Biochemist: The target is a DNA-binding protein from Sphingomonadaceae, or possibly one domain of it: MSMQSYKPTLKMASAARRGLRLREKFDRGGTQVGVDRAHQLVERRDLTAADVKSMHSFFARHDVDKAGKAHKWNSDSDPSAGFIAWLLWGGDAGKQWADRKVRTINDE

The starting binder is a nanobody: QVQLQESGGGLVQPGGSLRLSCAASGTLPKYNVMGWYRQAPGKERELVASIDSDGIPYYAESVEGRFTISRDNVKNTLYLQMNSLKPEDTAMYYCRDLTTKSWGQGTQVTVSS

Structure prediction before any mutation:
């Protein structure tokens, strides 16, 4: 079938859950938009094409944040705000997924 | 390979305006996100604004309300209208195709009395 599936993967849900835990623990990372996205991912709700484009745009904008100096990337003990936000949007799994999906989306 | 060429930078007084342009050429993806980054001396490069193929924009808080990003998908040109410029907007401004991770060479914007 040519129907596009926009259901988040289990890895994306796991990353989003991790992001929510770290955000609560450290009181930093992401906005309410990111929190809402994380809940969609944890629940594995079907996303729209607009959601996929939004995720691609988020990861594309924030790839430079990995070089930031405050706190650490990919750390549960001292995570950066950028890393927590990254996780809320599905982490590296979300990035790879959104990048794949956006290549096949019709833009009409 | 995407090539990006910026123009429109210069010296302007506080409160003034500039319009930056970025011409994109080469092999362009059907869907992409383009944007403007800036880097002031001694600071890290930061996102100013981005816009996707559908025209959906994103702005850094520091420029929202003052800057307007737009694109012309026929001409493959990205624009940044900068109004109410402040000395803290002084930086090298870079055009970027965020989807292909391509950078332009940059254009200097200097806001000074």
């Amino acid at each position: 079938m040519s129907m596009q599936s926009y259901k988040p993967t289990l890895k994306m849900a796991s990353a989003a859950r991790r992001g929510l835990r770290l955000r609560e623990k450290f009181d930093r990372g992401g906005t309410q938009v990111g929190v809402d996205r994380a809940h969609q991912l944890v629940e594995r709700r079907d996303l729209t094409a607009a959601d996929v484009k939004s995720m691609h745009s988020f990861f594309a904008r924030h790839d430079v944040d990995k070089a930031g100096k405050a706190h650490k990337w990919n750390s549960d003990s001292d995570p950066s705000a950028g890393f927590i936000a990254w996780l809320l949007w599905g982490g590296d799994a979300g990035k790879q997924w959104a990048d794949r999906k956006v290549r096949t989306i019709n833009d009409e | 390979q995407v090539q990006l060429q910026e123009s429109g930078g210069g010296l302007v007084q506080p409160g003034g305006s500039l319009r930056l342009s970025c011409a994109a050429s080469g092999t362009l993806p059907k869907y992409n996100v383009m944007g403007w980054y800036r880097q002031a001396p001694g600071k890290e490069r930061e996102l100013v604004a981005s816009i996707d193929s559908d025209g959906i924009p994103y702005y850094a808080e520091s420029v929202e309300g003052r800057f307007t990003i737009s694109r012309d998908n026929v001409k493959n040109t990205l624009y940044l209208q900068m109004n109410s410029l402040k000395p803290e907007d002084t930086a090298m401004y870079y055009c970027r195709d965020l989807t292909t991770k391509s950078w332009g060479q940059g254009t200097q914007v200097t806001v000074s009395s």

Where do they meet?

Structural biologist: Mainly on a helical face of the target that includes K53, H56, S57, A60 and R61, with V102 alongside. The nanobody, numbered sequentially, uses all three CDR loops plus framework residues Y37 and L47. All structures are computed, and each mutation's effect is inferred from how a predicted interface is rated, so nothing here is measured.

Biochemist: The starting design is the current lead, then. What about Y31→Q with V33→H? In CDR1, Y31 lies against target K53, H56 and V102, and V33 against target S57.

Structural biologist: Predicted binding is about the same, so the lead stays. Q31 hydrogen-bonds to target N106, H33 only grazes S57 and A60, and binder T99 loses target H56. New contacts from binder E44 to the target's G68–K69 loop may offset the losses.

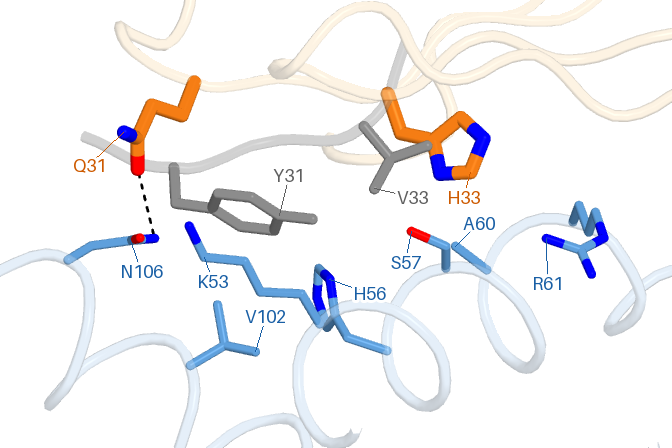
Y31→Q and V33→H near target K53, H56, S57, V102 and N106, with old side chains gray, new ones orange and target residues blue. Only one of the repeated predictions is pictured each time, with dashes for its possible hydrogen bonds; the text follows the consensus of the predictions, so the two can differ.

Biochemist: Next is D54→N with L98→F. D54 in CDR2 forms a salt bridge with target K53, and L98 in CDR3 rests on target A60 and R61.

Structural biologist: Predicted binding is far weaker, with no reliable placement of the nanobody. A charge is removed and a ring added together, so this mutant can't separate their effects.

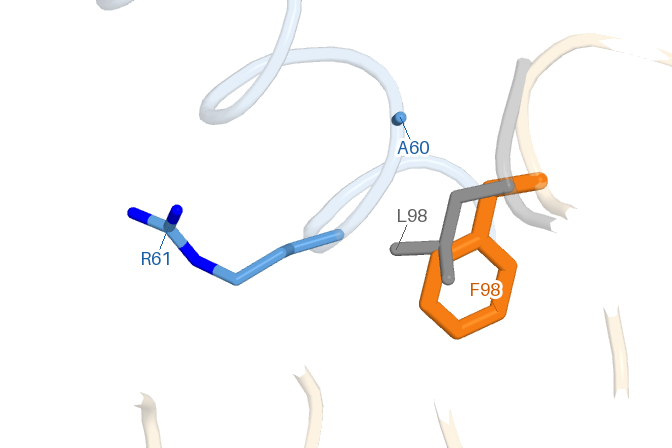
L98→F beside target A60 and R61.

Biochemist: And D54→S alone, putting a hydroxyl in place of the acid that pairs with target K53?

Structural biologist: Binding is predicted to weaken. S54 hydrogen-bonds to K53, but binder Y31 loses that lysine and T99 loses target H56. A neutral hydrogen bond seems a poor substitute for the charge pair.

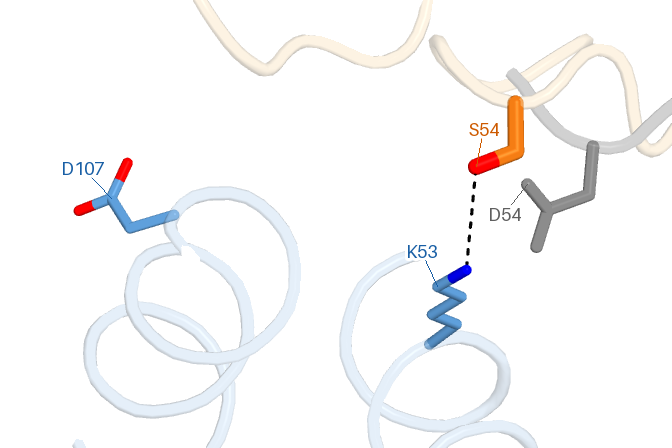
D54→S with target K53 and D107.

Biochemist: What does Y31→D do, placing an acid where the ring meets target K53, H56 and V102?

Structural biologist: It gives much weaker predicted binding and no dependable pose. Despite the nearby lysine, aspartate probably covers too little of this patch, and partly burying its charge would be costly.

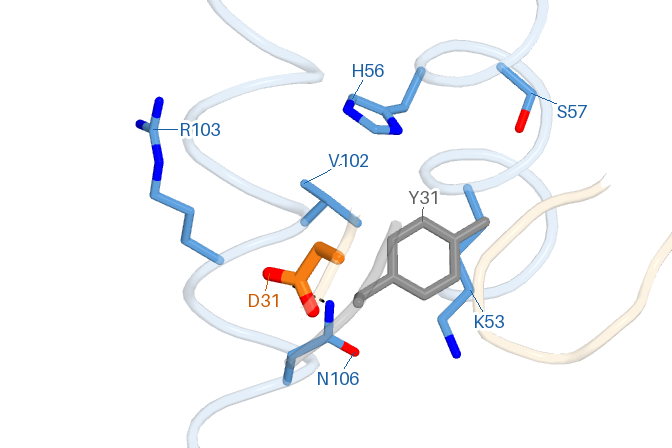
Y31→D among target K53, H56, V102 and N106.

Biochemist: How about V33→Y, where the valine touches target S57?

Structural biologist: Predicted binding falls sharply, and the complex has no convincing arrangement. Tyrosine may be too long and rigid to fit against the target helix here.

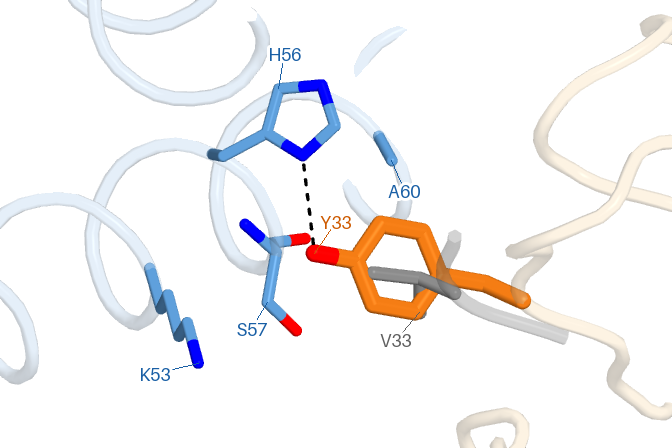
V33→Y near target H56, S57 and A60.

Biochemist: What about L98→F by itself, at the leucine resting on target A60 and R61?

Structural biologist: The prediction is for far weaker binding, without a trustworthy pose. A rigid ring may be hard to accommodate there. This mutation alone could account for the earlier result with D54→N, leaving the asparagine's effect unknown.

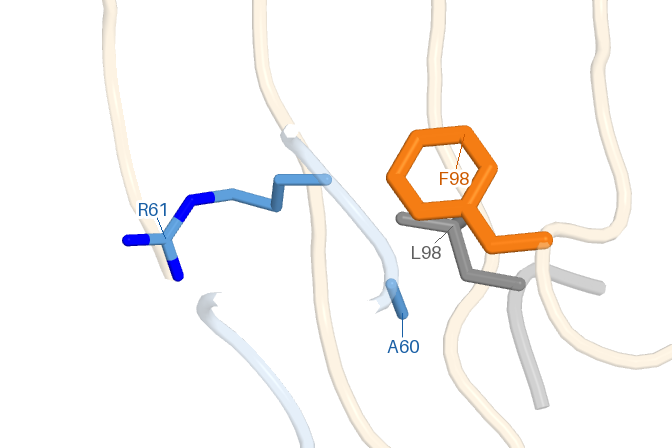
L98→F next to target A60 and R61.

Biochemist: Y31→S keeps a hydroxyl but drops the ring that covers target K53, H56 and V102. What follows?

Structural biologist: Weaker predicted binding. S31 touches target N106 instead, and binder T99 loses target H56. Binder E44 and W103 pick up contacts elsewhere, but these apparently don't repay the lost packing.

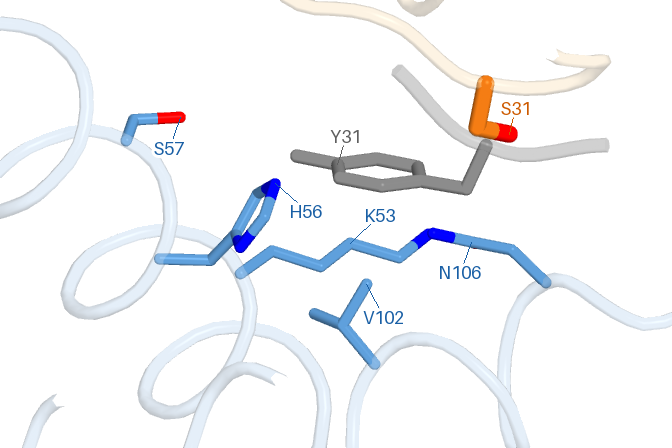
Y31→S near target K53, H56, V102 and N106.

Biochemist: Now V33→L with L98→Q, changing the valine on target S57 and the leucine on target A60 and R61.

Structural biologist: Predicted binding hardly moves, and the lead is unchanged. L33 still meets S57, while Q98 keeps A60 but gives up R61. Leucine's hydrophobic contact at 98 may be dispensable, though the mutations could be offsetting each other.

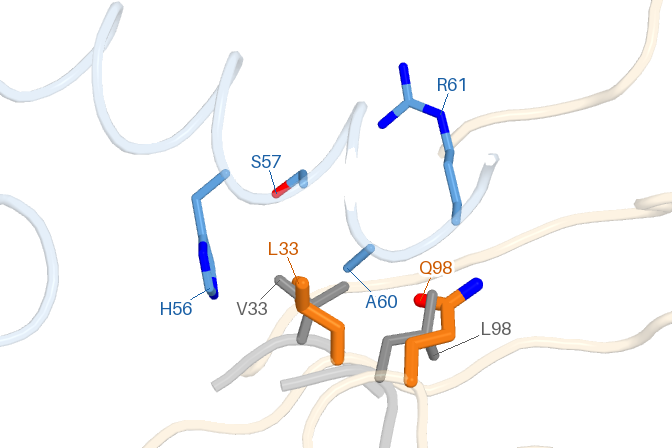
V33→L and L98→Q along target H56, S57, A60 and R61.

Biochemist: And Y31→P with L98→Y? Y31 covers target K53, H56 and V102, while L98 contacts target A60 and R61.

Structural biologist: This mutant is predicted to bind more weakly. P31 keeps only V102, Y98 only A60, and binder T99 loses target H56. Reduced packing is a plausible cause, but neither mutation can be singled out. A pose survives here, so a ring at 98 is not always excluded.

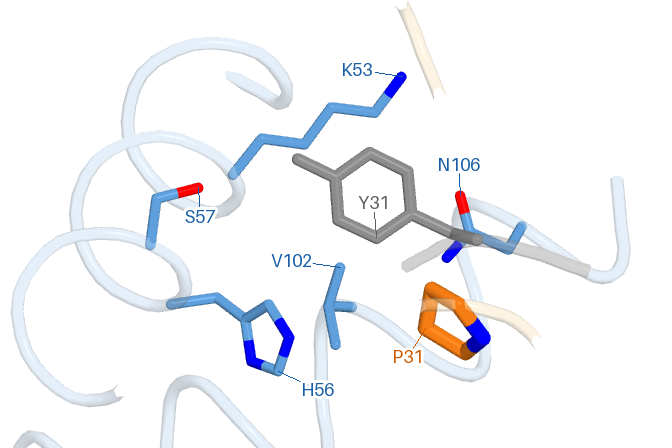
Y31→P near target K53, H56 and V102.

Biochemist: What happens with S50→W, at the CDR2 serine that touches target R61?

Structural biologist: Predicted binding is much weaker, and no credible pose emerges. Tryptophan can stack on arginine, but binder Y37, L47 and Y58 already surround R61, probably leaving too little room.

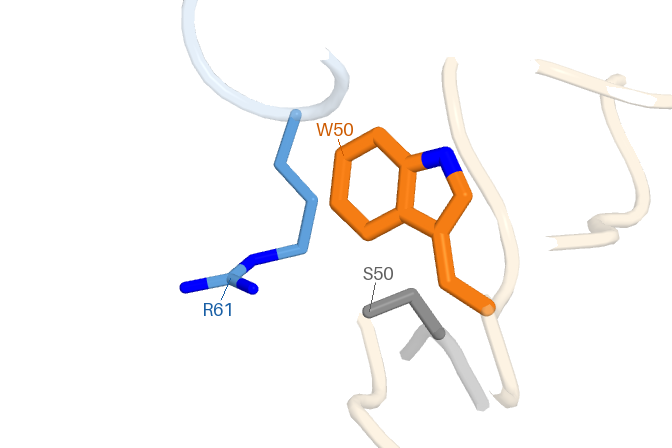
S50→W beside target R61.

Biochemist: L98→G removes the side chain lying on target A60 and R61 altogether. How does it fare?

Structural biologist: Predicted binding is stronger, and this becomes the current lead. G98 only brushes A60, but binder Y31 gains a hydrogen bond to target S57, V33 reaches A60 and E44 meets G68. Less bulk, or a more flexible CDR3 backbone, may let the surrounding residues settle onto the target.

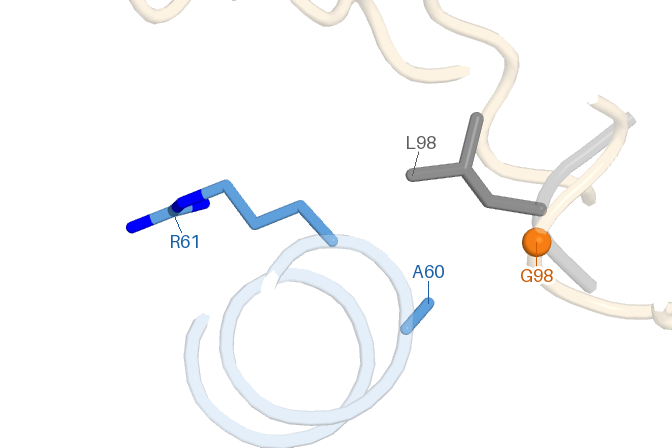
L98→G by target A60 and R61.

Biochemist: On that G98 background, what about Y31→W with K101→L? Y31 contacts target K53, H56, S57 and V102, and K101 in CDR3 sits near the like charge of target K95.

Structural biologist: Binding is predicted to strengthen, so both mutations join the current lead. W31 keeps the packing on K53, H56 and V102, and its backbone hydrogen-bonds to target N106. Binder K30 gains hydrogen bonds to N106 and the backbone of E108, and Y37 to the backbone of A60, though V33 and E44 lose some contacts. L101 makes no lasting contact. The broader ring and the relief of repulsion could each help, and their shares are unknown.

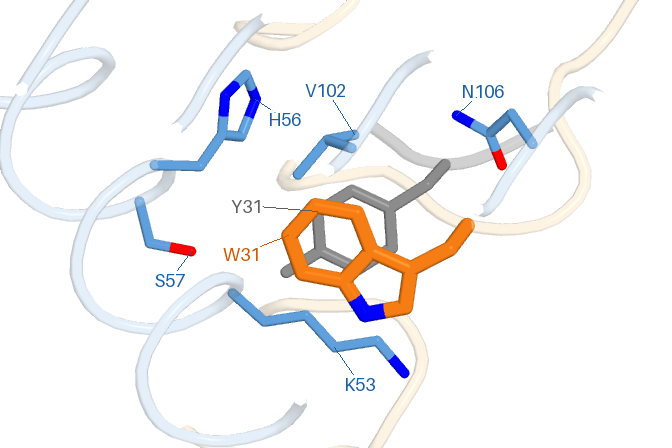
Y31→W among target K53, H56, V102 and N106.

Biochemist: With G98, W31 and L101 in place, what does D54→Y do at the salt bridge to target K53?

Structural biologist: It weakens predicted binding. Y54 lies against K53 and the pose shifts. Binder W31 leaves K53 and picks up target R103, while K30 loses its bonds to target N106 and E108. The charge pair may help hold CDR1 in position too.

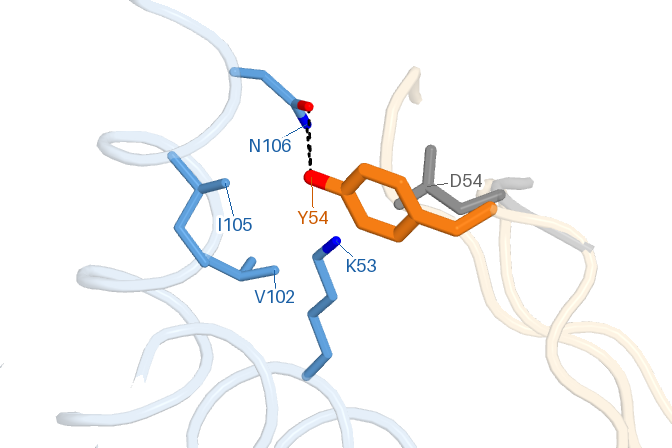
D54→Y near target K53, V102, I105 and N106, with the old binder laid onto the new pose.

Biochemist: Consider D52→L with D54→R, both in CDR2. D52 just grazes target S57, and D54 pairs with target K53.

Structural biologist: Far weaker binding is predicted, with no reliable docking. An arginine facing K53 would turn attraction into repulsion, although the leucine may also contribute.

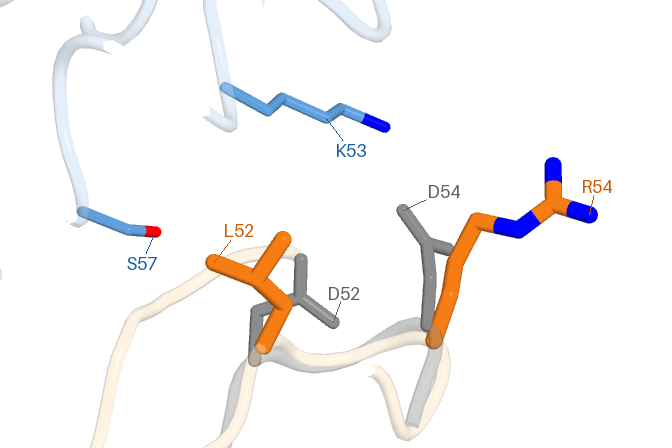
D54→R and D52→L near target K53 and S57, with the mutant laid onto the earlier design's pose.

Biochemist: And V33→R with G98→F? V33 rests on target S57, and G98 lies lightly against target H56 and A60.

Structural biologist: Predicted binding drops steeply, and the nanobody finds no convincing position. Both mutations add bulk against the same stretch of helix. Phenylalanine at 98 disrupts the starting complex by itself, so the arginine's part is uncertain.

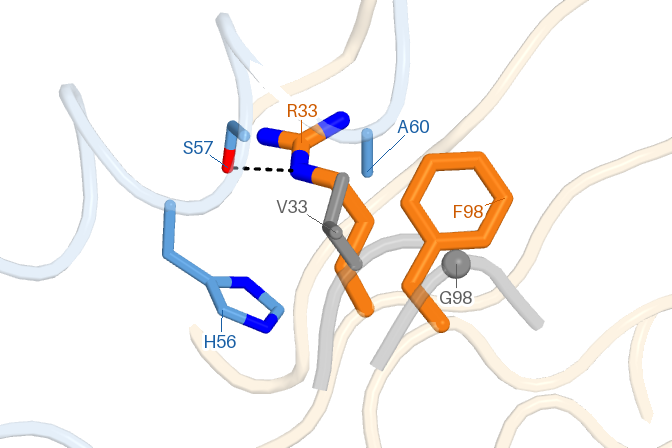
V33→R and G98→F facing target H56, S57 and A60.

Biochemist: What about Y58→E with T99→Y? Y58 in CDR2 lies on target R61 and H62, while T99 in CDR3 touches and hydrogen-bonds to target H56.

Structural biologist: Predicted binding is much weaker. E58 touches R61 without forming a salt bridge and loses H62. Y99 trades H56 for target V102 and R103, and binder K30 loses N106 and E108. Either the missing ring at 58 or the larger residue at 99 could be responsible.

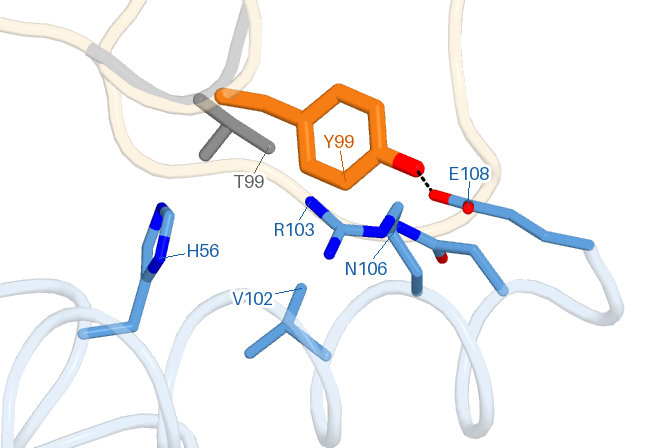
T99→Y near target H56, V102, R103, N106 and E108.

Biochemist: And D54→A, leaving just a methyl in place of the acid opposite target K53?

Structural biologist: The predicted result is weaker binding. A54 has no stable contact, binder K30 loses target N106 and E108, and W31 loses target H56, despite gains at V33 and E44. Since serine, tyrosine and alanine all fall short, the negative charge is probably what matters.

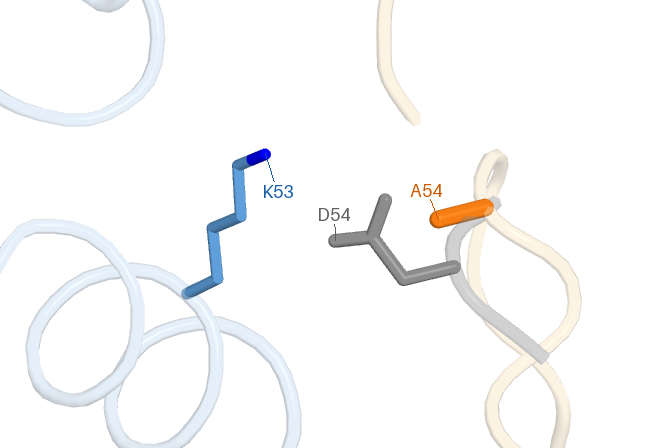
D54→A opposite target K53.

Biochemist: What about K30→G with Y58→W? K30 in CDR1 hydrogen-bonds to target N106 and the backbone of E108, and Y58 covers target R61 and H62.

Structural biologist: Predicted binding comes out weaker. G30 keeps the backbone bond to N106 but loses E108, while W58 still covers R61 and H62. Binder E44 gains contact with target K69, and R96 a salt bridge to target D63. The lost E108 bond or a floppier CDR1 may explain the decline, but the tryptophan could share responsibility.

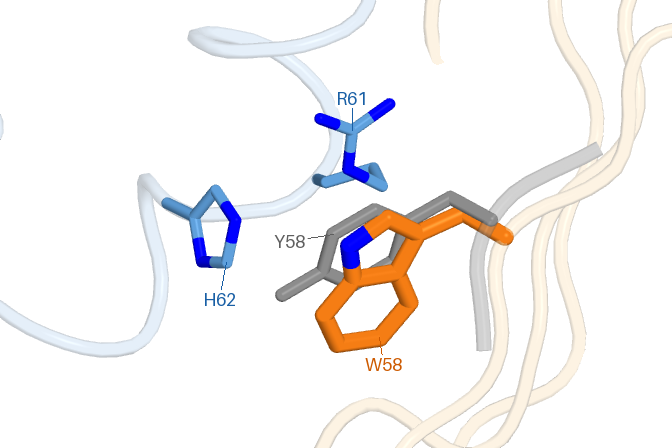
Y58→W against target R61 and H62.

Biochemist: Which design is best overall?

Structural biologist: The one carrying L98→G, Y31→W and K101→L, with far stronger predicted binding than the start and a confidently modelled interface: QVQLQESGGGLVQPGGSLRLSCAASGTLPKWNVMGWYRQAPGKERELVASIDSDGIPYYAESVEGRFTISRDNVKNTLYLQMNSLKPEDTAMYYCRDGTTLSWGQGTQVTVSS

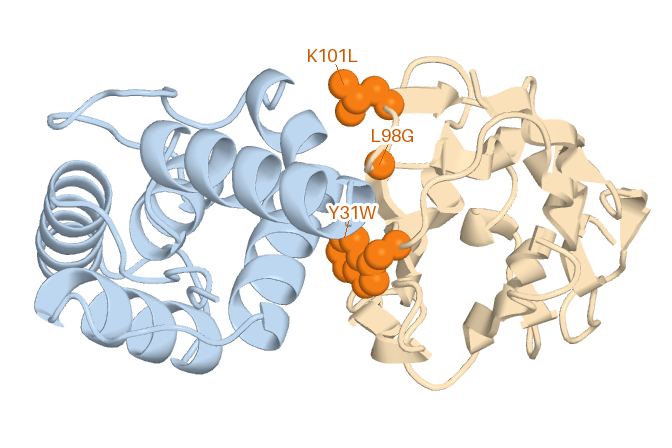
The whole final complex, with the target pale blue, the binder pale orange and the side chains that differ from the start as orange spheres.

Biochemist: So what does this target want from a binder?

Structural biologist: The predictions favor an acid at binder 54 to pair with target K53, and a large aromatic at 31 spread over target K53, H56 and V102. They favor glycine at 98, opposite target A60, and a modest side chain such as valine at 33, against target S57. The best design also has a neutral residue at 101, though that benefit is never isolated from W31.

They also support keeping K30 for target N106 and E108, T99 for target H56, and Y58 for target R61 and H62, although those positions change only in pairs. The framework contributes as well: binder Y37 bonds to the backbone of target A60 and R61, L47 lies on R61, and E44 forms a salt bridge with target K69.

The changes to avoid, by these predictions, are removing the charge at 54, putting serine or aspartate at 31, and crowding the target helix with tyrosine at 33, tryptophan at 50 or phenylalanine at 98.